Researcher: A phenylalanine near the target's C terminus meets the binder with both its ring and its backbone. The target is an HTH cro/C1-type domain-containing protein from Bacteroidota, and its partner is an 87-residue minibinder.

Target: MSTNVIKKNKTKQIRLDICSQFSRVCNMDDIDLFKKNLGKRIAQLREERGLTQPNLGALINKDFQSISRIENGHVNASGYILKQIADALKVSMNDLFDFDSTID

Starting binder: SSKNSIMNRIMFILANPEEIKPEDNIDVIKELVEQAKKLGIYKKEVKKLEKQLKKIEKLYKNKDDDLEEAFDEFLLLLLDYLKKLKQ

Computed backbone of the complex, before any changes:
């Protein structure tokens, strides 16, 4: 068995362990609510700056449909995309993620 | 609050670990670790995160094949830290 196949199997096992342990801390309903609350936070910050979804999309080279899906909680935006959003809205990542979550 | 923001950021990262690429997340986790240091609680766990982050940064600069495994180990350390924060 090649070194690359062994590394892939070990990484897959670690990722499965993470998913299993994380699900004991957060169920799927908690994750869905989290994504919706993150999207609402983005919409709030965008609206406070007088920006439309097309305006924000243009600032990060995305169409408004991409912004809409993120704000409605329909997609998992990458950390890179969220950093671009934070920069465009002139907030820190801590500010972006500073919202009330019911995932206690 | 700073604690809530850190928890939410860790939640975001851990929700879909299979879609997380190390090269896309190094700046994010670096800033997250700095915020965890500033929070000032569970310092033993934060020190483990710092050490693993430095390993990740070196592996990234060297384009080392071990980068993905080191990042996955960092994710396990993040989960341990999240468990402490939620206590």
């Amino acid at each position: 068995m090649s070194t690359n196949v062994i590394k892939k199997n070990k990484t897959k096992q670690i990722r499965l362990d993470i998913c299993s342990q994380f699900s004991r801390v957060c169920n799927m309903d908690d994750i869905d609510l989290f994504k919706k609350n993150l999207g609402k936070r983005i919409a709030q910050l965008r609206e406070e700056r007088g920006l439309t979804q097309p305006n924000l999309g243009a600032l990060i080279n995305k169409d408004f449909q991409s912004i809409s899906r993120i704000e409605n909680g329909h997609v998992n935006a990458s950390g890179y995309i969220l950093k671009q959003i934070a920069d465009a809205l002139k907030v820190s990542m801590n500010d972006l993620f500073d919202f009330d979550s019911t995932i206690d | 609050s700073s604690k809530n923001s850190i928890m939410n950021r860790i939640m975001f990262i851990l929700a879909n670990p299979e879609e997380i690429k190390p090269e896309d997340n190094i700046d994010v986790i670096k800033e997250l670790v700095e915020q965890a240091k500033k929070l000032g609680i569970y310092k033993k766990e934060v020190k483990k995160l710092e050490k693993q982050l430095k390993k990740i940064e070196k592996l990234y600069k060297n384009k080392d094949d071990d980068l993905e495994e080191a990042f996955d180990e960092f994710l396990l350390l993040l989960l341990d830290y999240l468990k402490k924060l939620k206590q």

Modeller: That residue is target F97. All structures and binding outcomes here are computed, not measured. Each step makes replacements in the template, the best binder so far.

Researcher: What does S1->I/N8->R do? S1's backbone hydrogen-bonds to target D98, while N8 touches target F34, F97 and F99 and bonds to the latter two's backbones.

Modeller: Predicted affinity falls. R8 keeps those contacts and adds a salt bridge to target D104, but I1 has no steady partner and binder S5 loses contacts. Either replacement could be responsible.

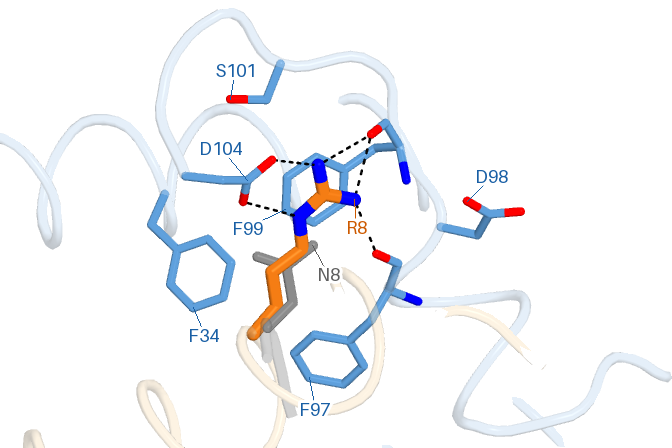
N8->R near target F97, F99 and D104, with the old side chain gray, the new orange and target residues blue. Only one of the repeated predictions is pictured each time, with dashes for its possible hydrogen bonds; the text counts only contacts that most of the models share.

Researcher: And L75->M, where leucine rests against target I18?

Modeller: It is predicted to be neutral. Methionine reaches target R15 as well as I18, apparently to little benefit.

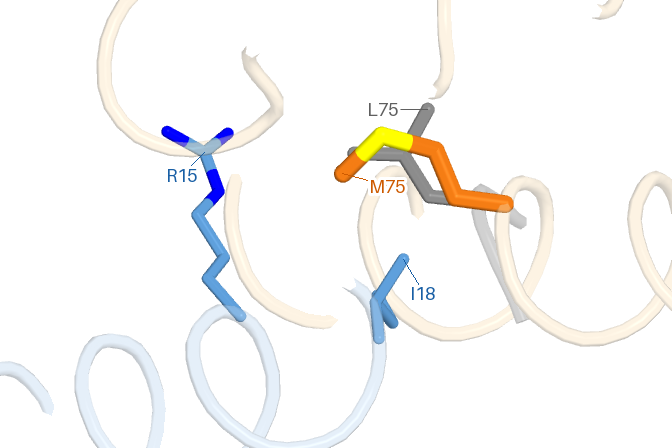
L75->M beside target R15 and I18.

Researcher: What about N8->T/F12->I? Near N8's backbone bonds, F12 nestles among target residues including F34, L38, L82 and F97.

Modeller: The modelled interaction gets weaker. T8 loses the bonds and I12 retains only F97. Both shorter, branched side chains may lack the reach, though their effects aren't separated.

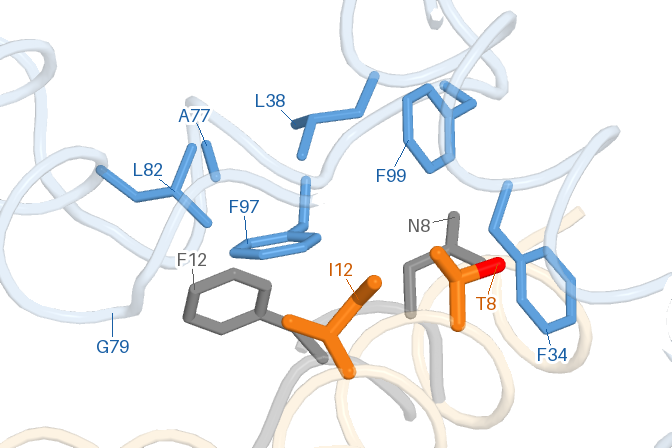
N8->T/F12->I among target F34, L82, F97 and F99.

Researcher: N16 hydrogen-bonds to target N76. How does N16->S fare?

Modeller: Predicted affinity holds steady. Serine only grazes N76, suggesting that bond is dispensable.

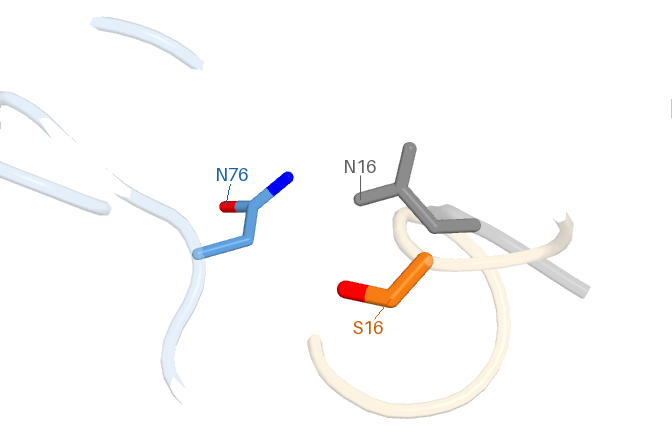
N16->S beside target N76.

Researcher: Take V28->F/E68->Q. V28 brushes target G79 and M93, and E68 lies against target T11.

Modeller: The pair is predicted to be neutral. F28 settles against target G79, M93 and F97, while Q68 leaves T11. A gain and a loss might cancel, or neither may matter.

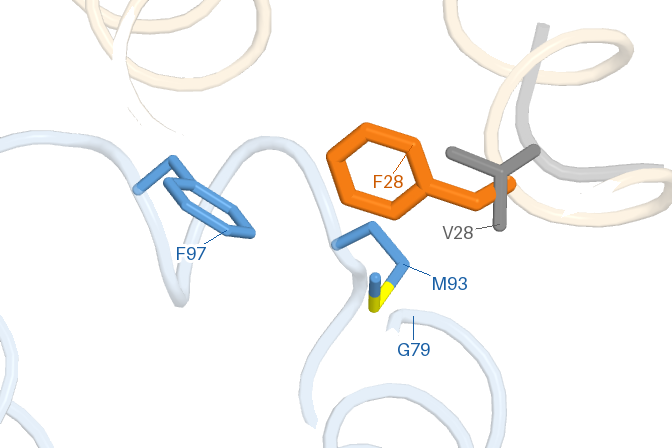
V28->F near target G79, M93 and F97.

Researcher: What of N16->H/E69->Q? N16 bonds to target N76, and E69 forms a salt bridge with target K10.

Modeller: The modelled interaction is about as strong. Histidine still bonds to N76, while glutamine gives up the bridge, which may contribute little.

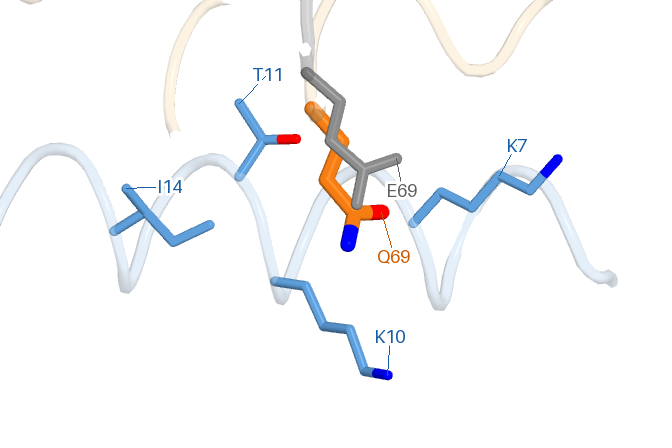
E69->Q near target K7, K10, T11 and I14.

Researcher: And A15->R, where the binder's alanine touches target F22?

Modeller: It is predicted to be harmless, without gain. Arginine instead meets target N76 and bonds to target A77's backbone, perhaps an even trade. The starting binder remains the template.

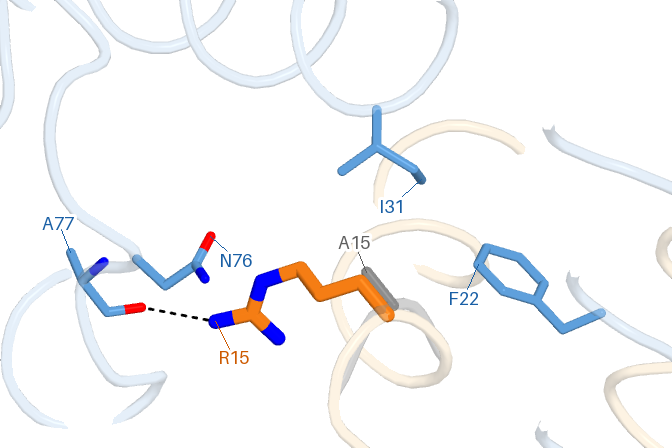
A15->R with target F22, N76 and A77.

Researcher: How about P17->V/E18->M in the loop? P17 touches target I18 and C19, its backbone bonding to target R15, which E18 only skims.

Modeller: Predicted affinity rises, and this becomes the template. V17 keeps proline's contacts and also leans on R15, while M18 lies along target R15 and L16. Added nonpolar contact with this helix probably helps, but the credit belongs to the pair.

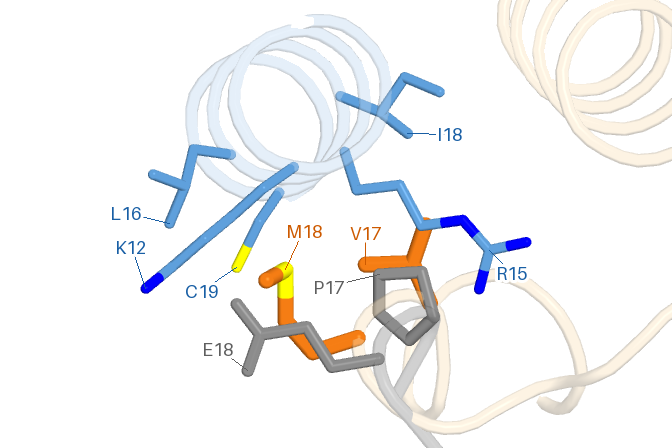
P17->V/E18->M beside target R15, L16, I18 and C19.

Researcher: What happens with L14->N/L75->M? L14 contacts target F22, and L75 now just brushes target R15 and I18.

Modeller: This step is predicted to be deleterious. N14 still meets F22 and M75 meets I18, but binder L82 loses F22. Since L75->M was neutral earlier, a polar amide against the aromatic ring is the likelier cost.

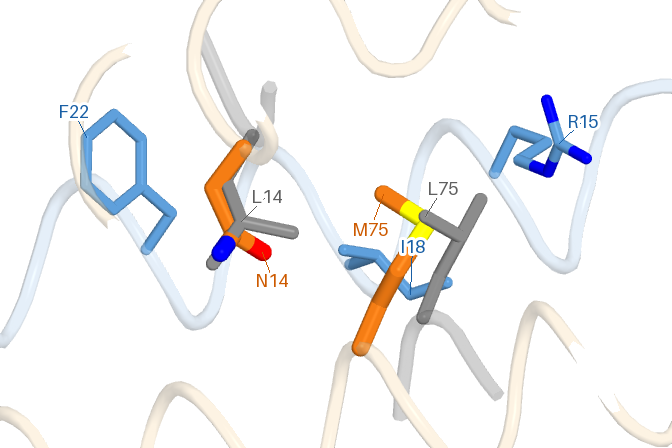
L14->N/L75->M near target R15, I18 and F22.

Researcher: And S5->K/E69->D? S5 touches target N94 and bonds to its backbone, while E69 pairs with target K10.

Modeller: The modelled interaction weakens. K5 touches target N94 and D98 without a hydrogen bond or salt bridge, D69 loses K10, and binder S1 loses its bond to D98. The contacts don't single out a cause.

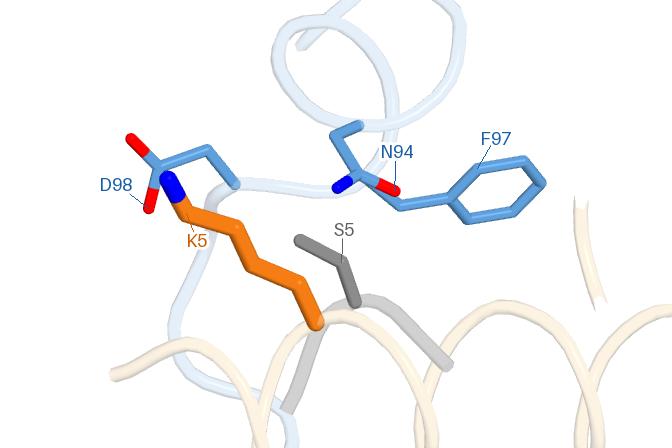
S5->K near target N94, F97 and D98.

Researcher: Consider R9->K/F12->Y. R9 touches target M93, N94 and F97, hydrogen-bonding to N94, and F12 occupies the hydrophobic patch around target F34, L82 and F97.

Modeller: Together they are predicted to be beneficial, and both join the template. K9 touches N94 and F97, Y12 sits against L82, M93 and F97, and binder M7, M11 and E31 gain contacts. The interface may settle more favorably, though neither replacement is tested alone.

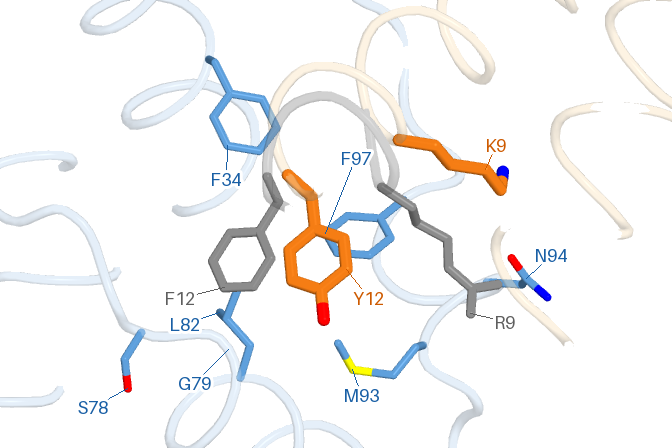
R9->K/F12->Y among target L82, M93, N94 and F97.

Researcher: What about A15->G/M18->E? A15 grazes target F22, and M18 rests on target R15 and L16.

Modeller: Predicted affinity hardly moves, so the template stays. G15 still grazes F22, and E18 loses most of methionine's contact. That hints that V17 mattered more in the earlier loop pair.

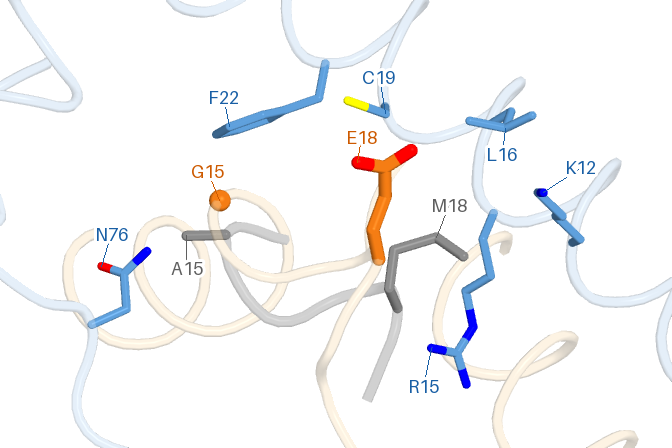
A15->G/M18->E near target R15, L16 and F22.

Researcher: And S1->Q/L85->F? The old residues scarcely reach target D100 and D104, respectively.

Modeller: The step is predicted to be neutral. Neither new residue finds a lasting partner, as seems reasonable at the interface's edge.

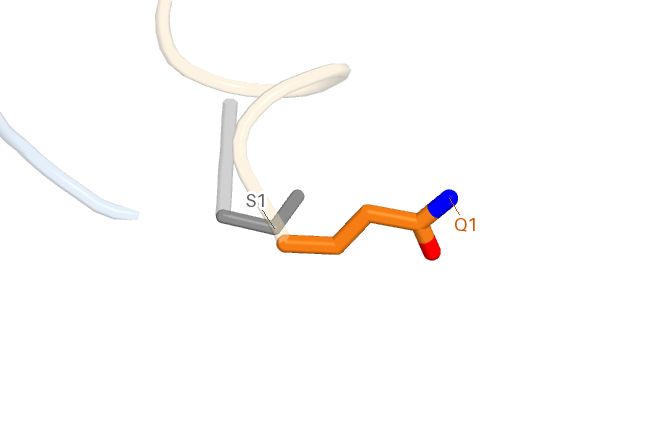
S1->Q, with no target residue close enough to draw.

Researcher: D65 sits at the fringe of target K7. What does D65->K do?

Modeller: The modelled interaction is essentially unchanged. K65 makes no steady target contact, which probably explains why reversing the charge is tolerated.

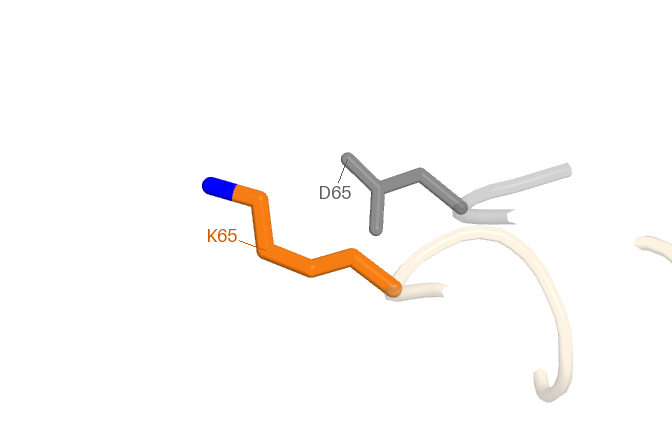
D65->K, with no target residue near enough to show.

Researcher: How does L14->V/E31->S fare? L14 rests against target F22, and E31 against target N94.

Modeller: Predicted affinity falls. V14 still touches F22, but binder M11 loses it, binder V17 loses target I18, and S31 hardly reaches N94. Leucine may support neighboring packing better than valine or asparagine, although neither comparison isolates it.

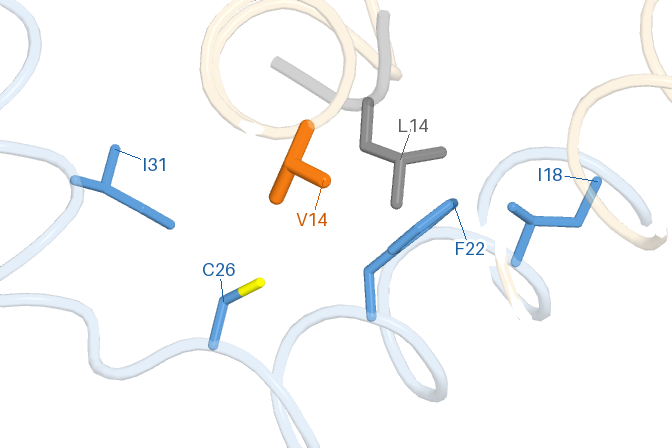
L14->V among target I18, F22, C26 and I31.

Researcher: What of N4->E/N8->Y? N4 touches target D100 and S101, and N8 bonds to the backbone of target F97 and F99.

Modeller: The modelled interaction gets much weaker. Y8 bonds to target N37 but forfeits the backbone bonds, while E4 bonds to S101 but brings negative charge near D100. Lost bonds and repulsion could both contribute.

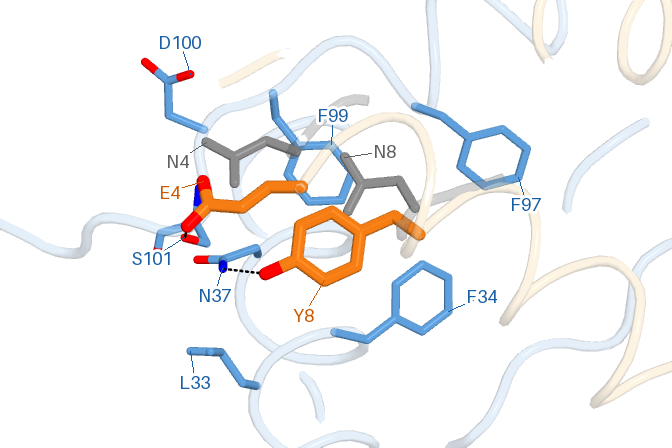
N4->E/N8->Y near target N37, F97, F99, D100 and S101.

Researcher: And L75->S/L82->R? L75 contacts target R15 and I18, and L82 contacts target F22 and V25.

Modeller: The pair is predicted to be harmless, but isn't kept. Both new residues make only glancing contact, and small gains elsewhere don't clearly explain the tolerance.

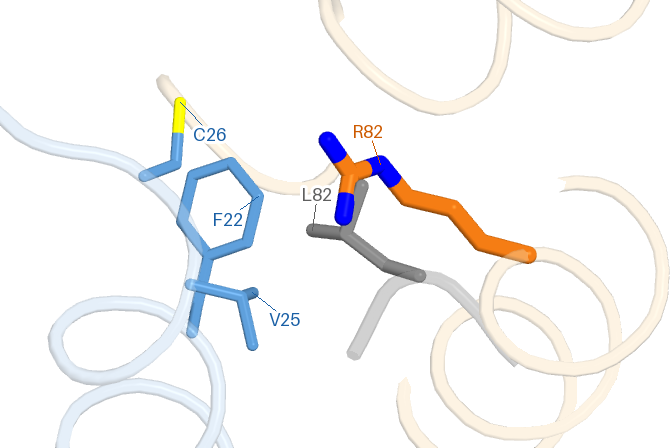
Binder L82->R beside target F22, V25 and C26.

Researcher: What about S5->K alone? In this template, S5 only brushes target F97 and D98.

Modeller: It is predicted to be helpful and is kept. K5 forms a salt bridge with D98, the likely source of the gain. Earlier, it came with E69->D on a different template, displaced a hydrogen-bonded serine and made no such bridge.

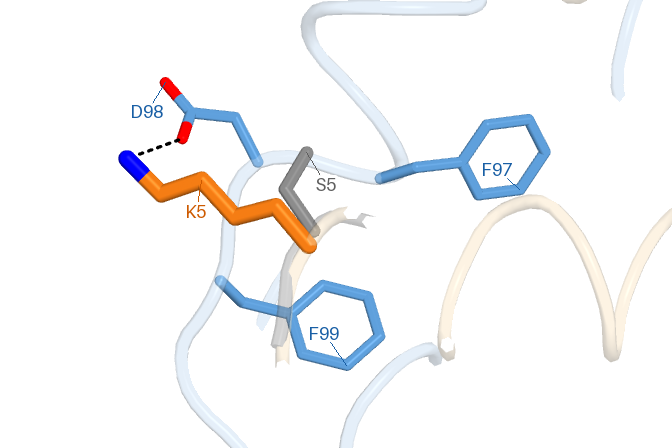
S5->K beside target F97, D98 and F99.

Researcher: Which design is best overall?

Modeller: The one carrying S5->K/R9->K/F12->Y/P17->V/E18->M. Its predicted affinity is far above the starting binder's, and its interface is confidently modelled.

Final binder: SSKNKIMNKIMYILANVMEIKPEDNIDVIKELVEQAKKLGIYKKEVKKLEKQLKKIEKLYKNKDDDLEEAFDEFLLLLLDYLKKLKQ

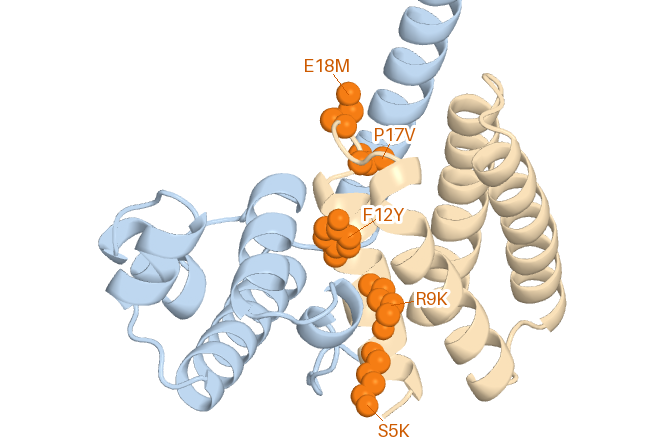
The final complex, with the target pale blue, the binder pale orange and side chains that differ from the start as orange spheres.

Researcher: So what does this target want from a binder?

Modeller: The predictions favor asparagine at binder position 8, bonding to the backbone of target F97 and F99, and an aromatic ring at 12, best as tyrosine alongside K9. They favor lysine at 5 when it can pair with target D98. Hydrophobic binder residues M11 and L14 cover target F22, and a nonpolar loop, probably V17 above all, suits the helix around target R15. The binder's fourth helix adds acidic D66, E68 and D72 opposite target K7 and R15, with L76 and L79 against target I18.

The predictions argue against shrinking binder positions 12 or 14, replacing N8, or placing an acid near target D100, though each warning comes from paired replacements. Extra contact alone, as with methionine at binder position 75, need not raise predicted affinity.